# Side-chain edits in a minibinder against a Synechococcus L,D-transpeptidase

The target was an L,D-transpeptidase from an unclassified Synechococcus.

Target sequence: MGQTGRKAARWAVHPMACAMAWAFTLMAGAGASARLAPGGVGHPSPRQDAVFTLKRGPRLLPATGDPVWQLQLDVPGQRSRSFEALVGRASRQGADRHQLGSQAPLPPGRYRLTDISAIEPDDPVELGRVLWIGLEPQFPTARLGLGIHHDPSAGLGPESGTDGCIGLIRGDDLLRLAALLEDSGTRNLVVIQ

Starting binder sequence: MFKNFDFVNDEDIEKVKSADELYDIFYKKAKERGGVSSTEFFKSFLQFLKEKAPDYYKKFIDE

Computed backbone of the complex, before any changes:
Amino acid sequence: MGQTGRKAARWAVHPMACAMAWAFTLMAGAGASARLAPGGVGHPSPRQDAVFTLKRGPRLLPATGDPVWQLQLDVPGQRSRSFEALVGRASRQGADRHQLGSQAPLPPGRYRLTDISAIEPDDPVELGRVLWIGLEPQFPTARLGLGIHHDPSAGLGPESGTDGCIGLIRGDDLLRLAALLEDSGTRNLVVIQ
Amino acid sequence: MFKNFDFVNDEDIEKVKSADELYDIFYKKAKERGGVSSTEFFKSFLQFLKEKAPDYYKKFIDE
């Protein structure tokens, strides 16, 4: 009951909405829309595949010890963009990344980006007040309710970091990231060790 | 979902310093009208920027 972050997290399954959890994620059909135009023979195709990755960086936030992760977006024809994030709790970086409730960073692997949605007023303060980008693991794991959001407590005290989601340090970075993802049609994120 | 963006007037657009402030105003006004899903909201906001605040959109994307 007192775990407000997990109840309000916009996870792909949504245990609080049992009636809507029946295979809705399986019907997302995410692979059908962005990959229908492979190139032609003998003609360089206009590849529109962006590269979107998350990687732990070397820097620690001084007040809280959080490692700073880099969320990088490379859209063909555009300059490379990088956004700073916290992932999991500083003290939980070495915990089991596949265990639900571990507060470790989300596991390495490929994720499908689901919907970009507004944060509602009754969502937990820990999710910030910008937006949510849902992440659906494309591999077996016990982790649920993963996404990209703003971390308004980043570097400021004991609430710094996340329960495993990707928490951008700057809220305006999240709006910019979401616009770039939407405009480029980016559908996948790879979390690199 | 939105047919036009007249519910955000030019004075609101002129008062802000950034696309982030416009996002907050757009969210508030869109919720007051009702009928917008949280999953459709962000696409509507981007369309609003492109149509009614293109200078903010360009600056926002290029930064």

All structures and effects on binding reported here were computed, not measured in experiments.

## Round 1: F42R + K43L

In helix 3 of the starting binder, Phe42 lay against the target's Ile116, Leu131, Ala178 and Ala179, and Lys43 formed a salt bridge with target Glu182. With F42R + K43L, predicted affinity decreased sharply. No reliable pose emerged, and the starting design remained the current lead. A charged arginine probably suited the nonpolar patch poorly, although the edits were not tested separately.

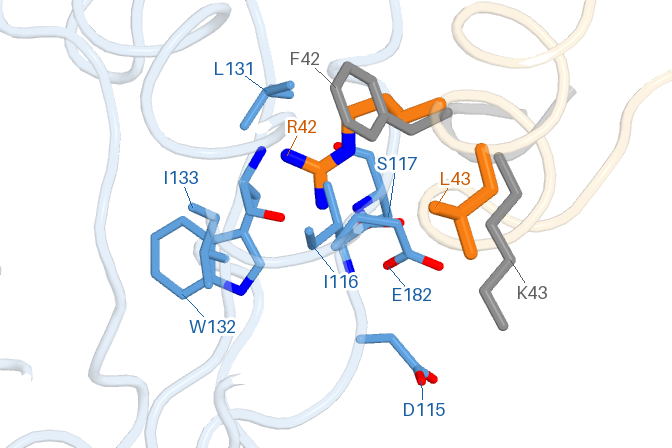
F42R + K43L near target Ile116, Leu131 and Glu182, with old side chains in gray, new ones in orange and target residues in blue. These views use one predicted model apiece and draw its polar contacts as dashes; the text goes by what most predictions agree on, which may be fewer bonds.

## Round 2: K31H + L46F

Binder Lys31, in helix 2, paired with the target's Glu120, while Leu46, in helix 3, touched its Ala179 and Glu182. The modelled interface deteriorated, and both edits were dropped. His31 only grazed Glu120, and Phe46 met Leu175 and Ala179. The binder shifted, losing the hydrogen bond from its Tyr23 to the target's Val130 backbone, possibly to accommodate the bulkier ring at position 46.

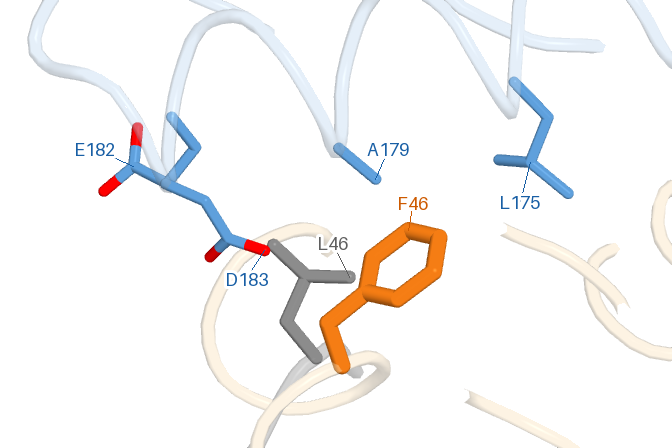
L46F beside target Leu175, Ala179, Glu182 and Asp183.

## Round 3: L46V + K50P

Both edits fell in binder helix 3, where Leu46 covered target Ala179 and Lys50 made a salt bridge with target Asp183. By the model, the variant was much less likely to bind, and it was discarded. It could not be placed with confidence. Proline lacks a backbone NH and valine favors helices less than leucine does, so either may have weakened the helix.

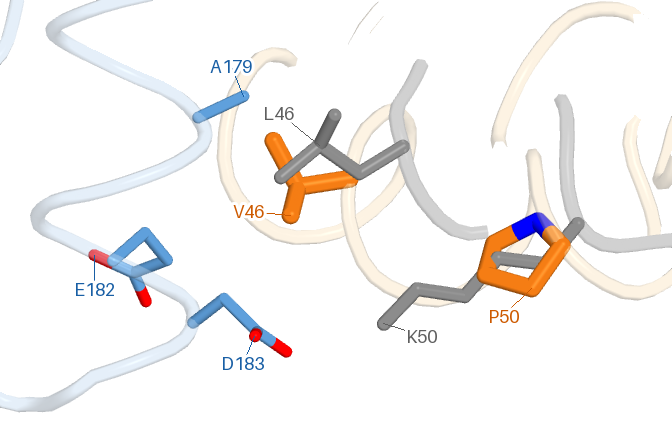
L46V + K50P with target Ala179, Glu182 and Asp183.

## Round 4: F41W + F42L

Binder Phe41 rested on the target's Ala118, next to Phe42 on the nonpolar patch. The pair was expected to reduce affinity greatly and was not kept. Trp41 still touched Ala118, but Leu42 no longer reached Leu131 or Ala179. The pose moved, breaking the backbone hydrogen bond between binder Ser38 and Ala118. Poorer filling of the patch or crowding by tryptophan could have been responsible.

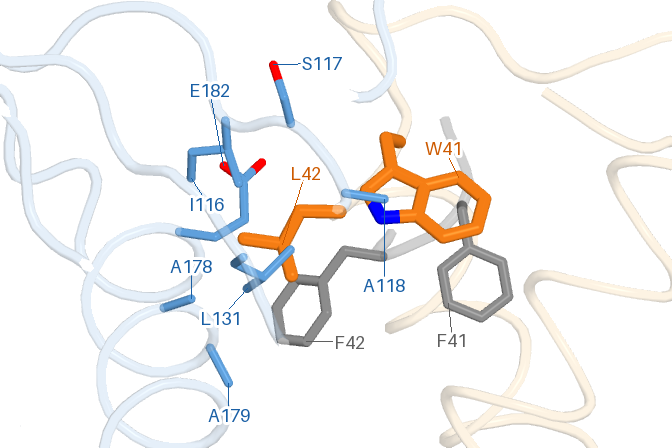
F41W + F42L among target Ile116, Ala118, Leu131 and Ala178.

## Round 5: T39R + F60R

Binder Thr39, in helix 3, touched target Asp115. Phe60, in helix 4, lay along the target's Leu175, Arg176 and Ala179, with a backbone hydrogen bond to Arg176. Predicted affinity fell steeply, leaving the current lead in place. The model found no dependable pose. Arg60 may have been repelled by Arg176, but a contribution from T39R could not be excluded.

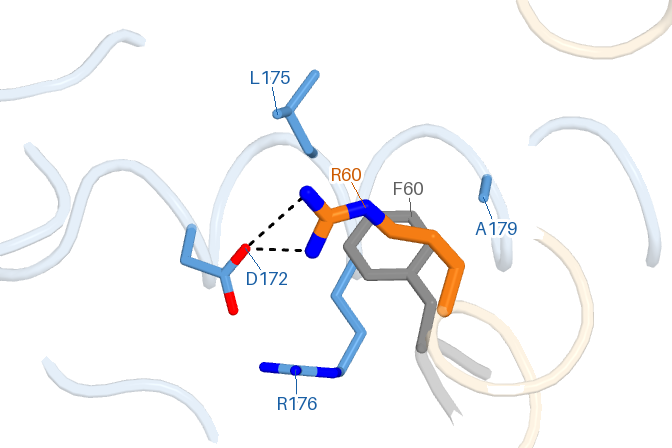
F60R near target Asp172, Leu175, Arg176 and Ala179.

## Round 6: D20S + F60H

Binder Asp20, in helix 2, touched target Leu175 and sat against the like-charged Asp172, while Phe60 covered Leu175, Arg176 and Ala179. Predicted affinity was essentially unchanged, and neither edit was retained. Ser20 hydrogen-bonded to Asp172 and met Val130 and Gly171, whereas His60 kept only the backbone bond to Arg176. Relief of repulsion may have offset the lost packing.

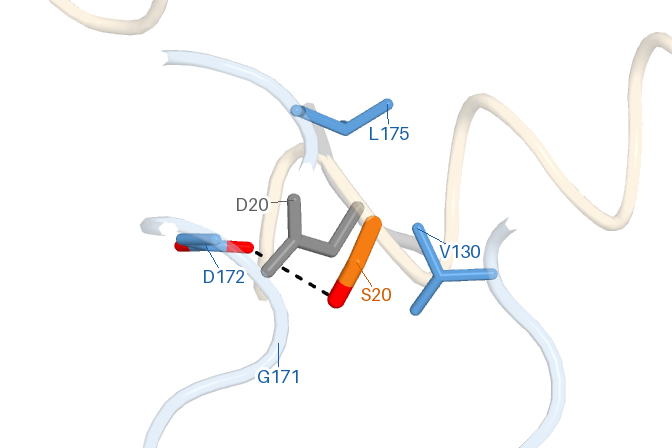
D20S with target Val130, Gly171, Asp172 and Leu175.

## Round 7: F42M + L46M

Binder Phe42 and Leu46, a helical turn apart, both contacted the target's Ala179. The modelled interface deteriorated markedly, and the methionines were rejected. Met42 traded Leu131 for Leu175, Met46 lost Glu182, and the salt bridges from binder Lys50 and Glu63 disappeared. These flexible side chains were still nonpolar, suggesting that shape and rigidity also mattered here.

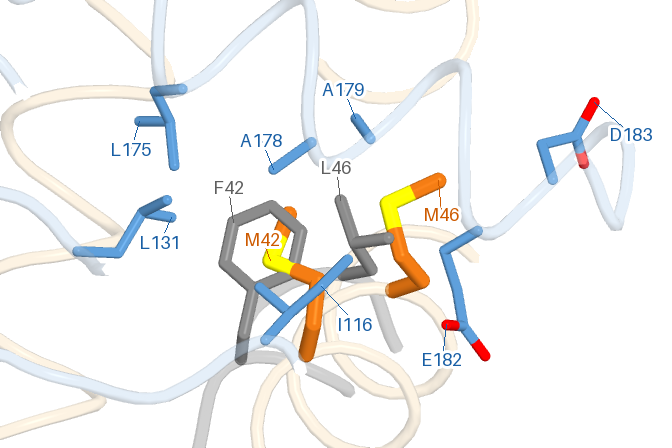
F42M + L46M facing target Ile116, Leu131, Leu175 and Ala179.

## Round 8: K50N + I61V

Binder Lys50 paired with target Asp183. Ile61, in helix 4, contacted the target's Ala179 and Leu180 and hydrogen-bonded through its backbone to Arg81. The model rated this variant less likely to bind, so it was set aside. Asn50 made no lasting contact, and Val61 kept the backbone bond but leaned on Asp183 instead. Either the missing charge or the reduced nonpolar contact could have contributed.

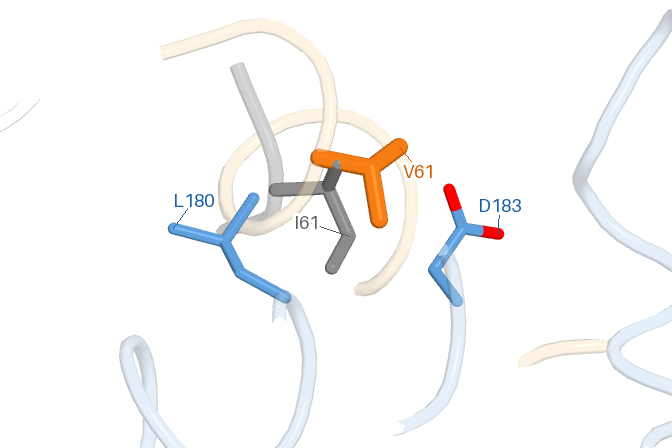
I61V near target Leu180 and Asp183.

## Round 9: S38V

Binder Ser38, in helix 3, formed a backbone-to-backbone hydrogen bond with Ala118 in a target strand. This edit alone caused a large decrease in predicted affinity and was abandoned. Val38 pressed against Ile116, Ser117 and Ala118, but the backbone bond was gone. The binder shifted, and its Tyr23 and Tyr27 lost their hydrogen bonds to the target. A nonpolar side chain branching so near the backbone probably obstructed close approach to the strand.

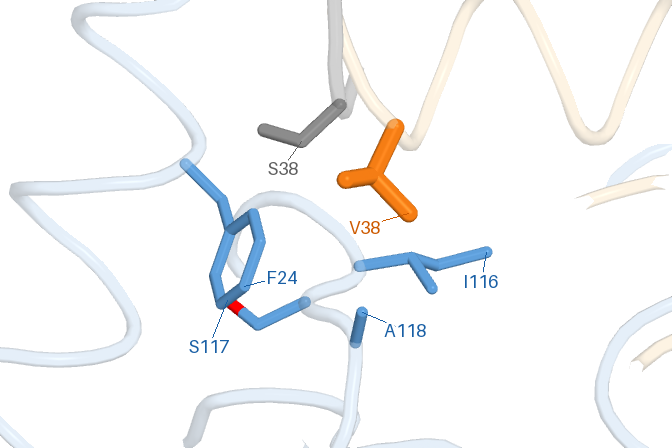
S38V beside target Ile116, Ser117 and Ala118.

## Round 10: K43Q

Binder Lys43 lay against the target's Glu182 and formed a salt bridge with it. The edit left predicted affinity about the same and was not adopted. Gln43 hardly reached Glu182, and the bridge from binder Lys50 to Asp183 also lapsed. These ion pairs apparently added little, which pointed to F42R as the likelier cause of the result in round 1.

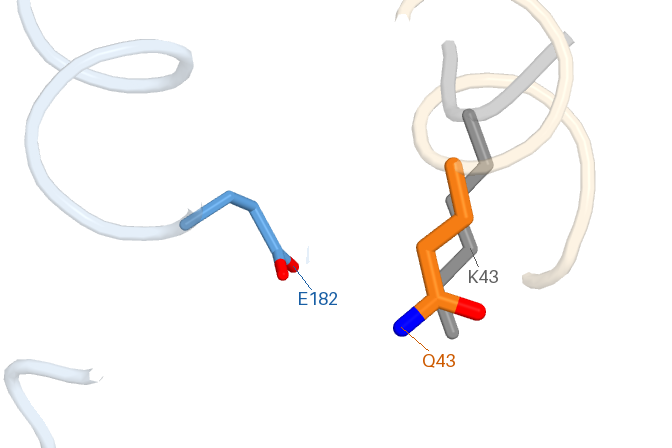
K43Q opposite target Glu182.

## Round 11: I61V

The edit at binder Ile61, which touched target Ala179 and Leu180, was now tested alone. The modelled interface was comparable, and the current lead stood. Val61 lost both side-chain contacts but retained the backbone bond to Arg81, so that packing seemed dispensable. This implicated K50N, alone or in combination, in round 8, although round 10 suggested that a lost salt bridge was not the whole explanation.

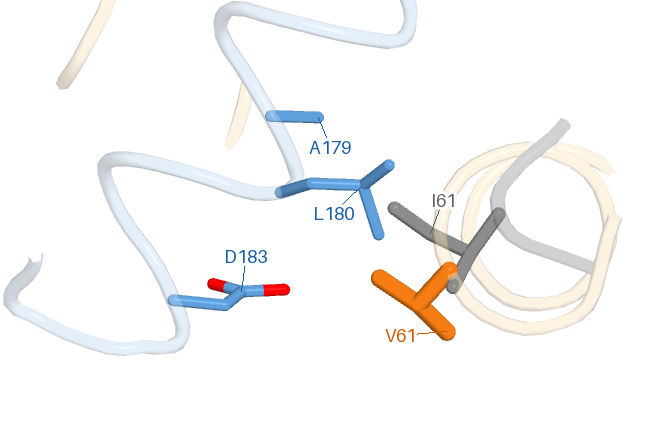
I61V with target Ala179, Leu180 and Asp183.

## Round 12: S38N + E63D

Binder Ser38 bonded backbone to backbone with target Ala118. The C-terminal Glu63 formed a salt bridge with the target's Arg176 and a backbone hydrogen bond to Arg79. Predicted affinity increased, and the variant became the current lead. Asn38 contacted Ser117 and Ala118 and hydrogen-bonded to the Ala118 backbone, while Asp63 only brushed Arg81 and Arg176. An amide can bond to a strand backbone as valine's side chain cannot, which may explain the gain, but neither edit was isolated.

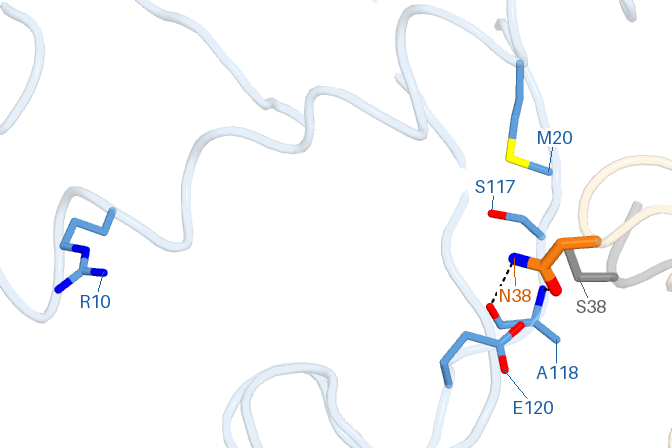
S38N near target Ser117, Ala118 and Glu120.

## Round 13: D20V

In the current lead, binder Asp20 still touched target Leu175 and faced the negative Asp172. D20V was expected to enhance affinity and was carried forward. Val20 nestled against Val130, Gly171, Asp172 and Leu175, and the backbones of binder Ala19 and Val20 both hydrogen-bonded to Asp172. Removing the repulsion probably let helix 2 settle closer. Serine had gained similar contacts in round 6, but it offered less nonpolar surface and came paired with F60H.

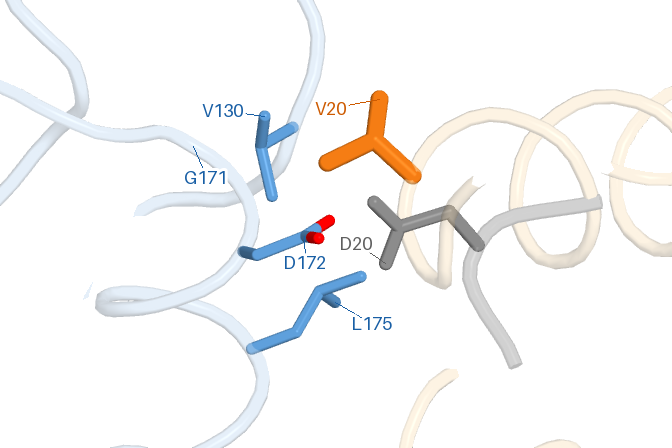
D20V among target Val130, Gly171, Asp172 and Leu175.

## Round 14: Y23W + K31R

In binder helix 2, Tyr23 touched the target's Val130 and Leu175 and hydrogen-bonded to the Val130 backbone, while Lys31 paired with target Glu120. The modelled interface improved, and both edits joined the current lead. Trp23 preserved tyrosine's interactions and also reached Ala118 and Leu131. Arg31 gave up the salt bridge and rested on Pro121. The larger indole plausibly covered more nonpolar surface while still donating a hydrogen bond, though its share of the gain remained unknown.

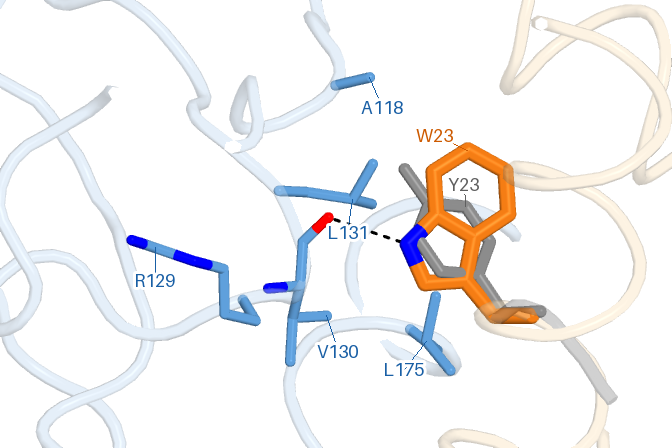
Y23W against target Ala118, Val130, Leu131 and Leu175.

## Round 15: S18T

Binder Ser18, in the loop before helix 2, made only glancing contact with target Asp172. The edit was expected to reduce affinity, and serine was retained. Thr18 was just as marginal a contact. Farther away, binder Phe41 lost Ala118 and Phe42 lost Leu175 and Ala179, but the local contacts did not explain why.

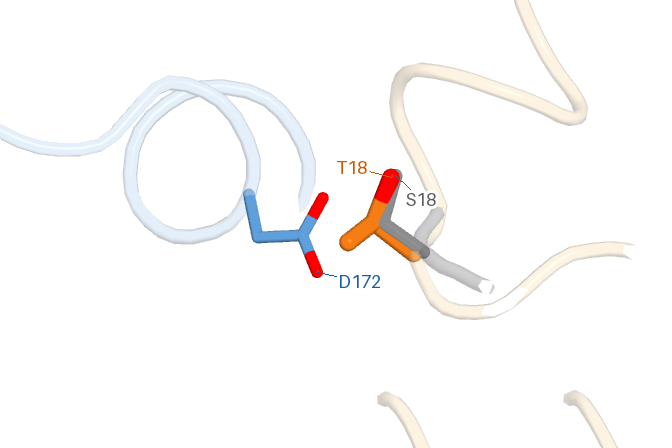
S18T near target Asp172.

## Round 16: S18T + F60L

Binder Ser18 skimmed target Asp172, and Phe60 lay on Leu175 and Arg176 with a backbone bond to the latter. The variant was less likely to bind, by the model, and was not pursued. Thr18 had no stable contact, and Leu60 kept the packing but not the hydrogen bond. Binder Ala19 lost its bond to Asp172, and Val20 left Val130 and Gly171. Because S18T was unfavorable by itself, the effect of F60L remained unclear.

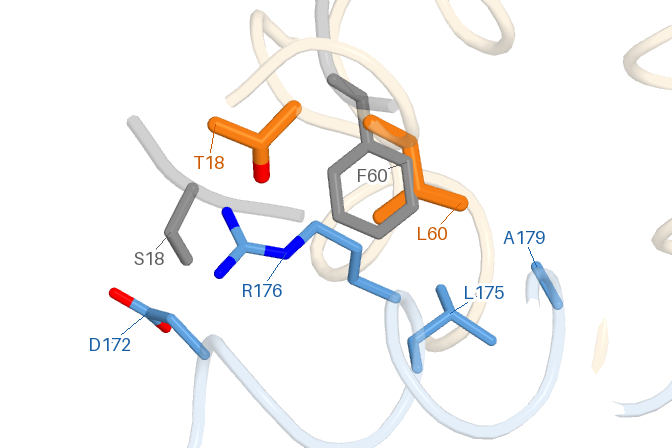
S18T + F60L with target Asp172, Leu175, Arg176 and Ala179.

## Round 17: Y56F

Binder Tyr56, in helix 4, had no persistent contact with the target. Predicted affinity changed little, and the current lead was kept. Phe56 likewise stayed clear of the target, so the removed hydroxyl probably had no role at the interface.

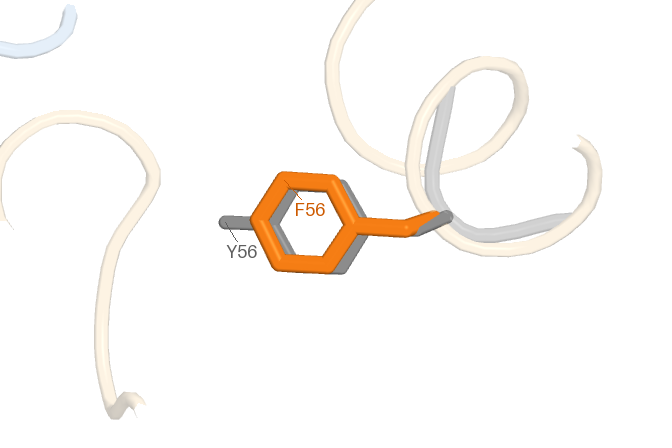
Y56F, with no target residue near enough to be shown.

## Final design and interface requirements

The best design came from round 14 and carried D20V + Y23W + K31R + S38N + E63D. Its interface was modelled with confidence, and its predicted affinity was far above that of the starting binder.

Final binder sequence: MFKNFDFVNDEDIEKVKSAVELWDIFYKKARERGGVSNTEFFKSFLQFLKEKAPDYYKKFIDD

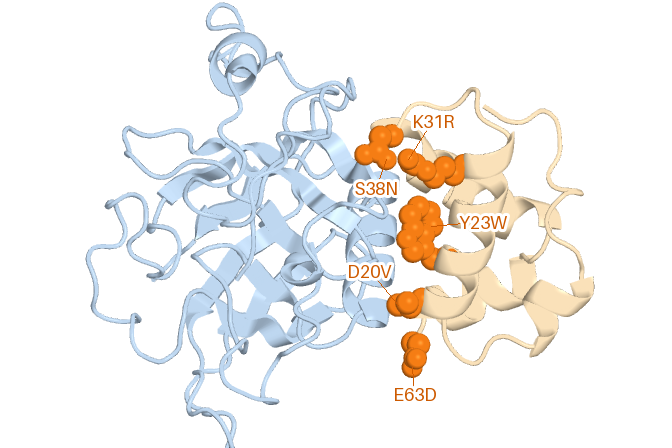
The final complex, with the target in pale blue, the binder in pale orange and side chains that differ from the start as orange spheres.

The predictions favored nonpolar coverage of the target's Ile116, Val130, Leu131, Leu175, Ala178 and Ala179. On the binder, this meant a small, uncharged residue such as valine at position 20, a large aromatic hydrogen-bond donor at 23, phenylalanine at 42 and leucine at 46. Every variant altering either of the last two fared worse, although each carried two edits. Position 38 suited a compact polar residue that allowed bonding to the target's Ala118 backbone, and no tested change improved on Phe60 beside target Arg176.

The model tolerated changes at binder positions 43, 56 and 61 and the loss of several salt bridges, though Lys50 appeared worth keeping. It disfavored an acidic side chain facing target Asp172, valine at binder position 38 and threonine at 18. On the weaker evidence of paired edits, it also disfavored arginine at 42 or 60 and proline within helix 3.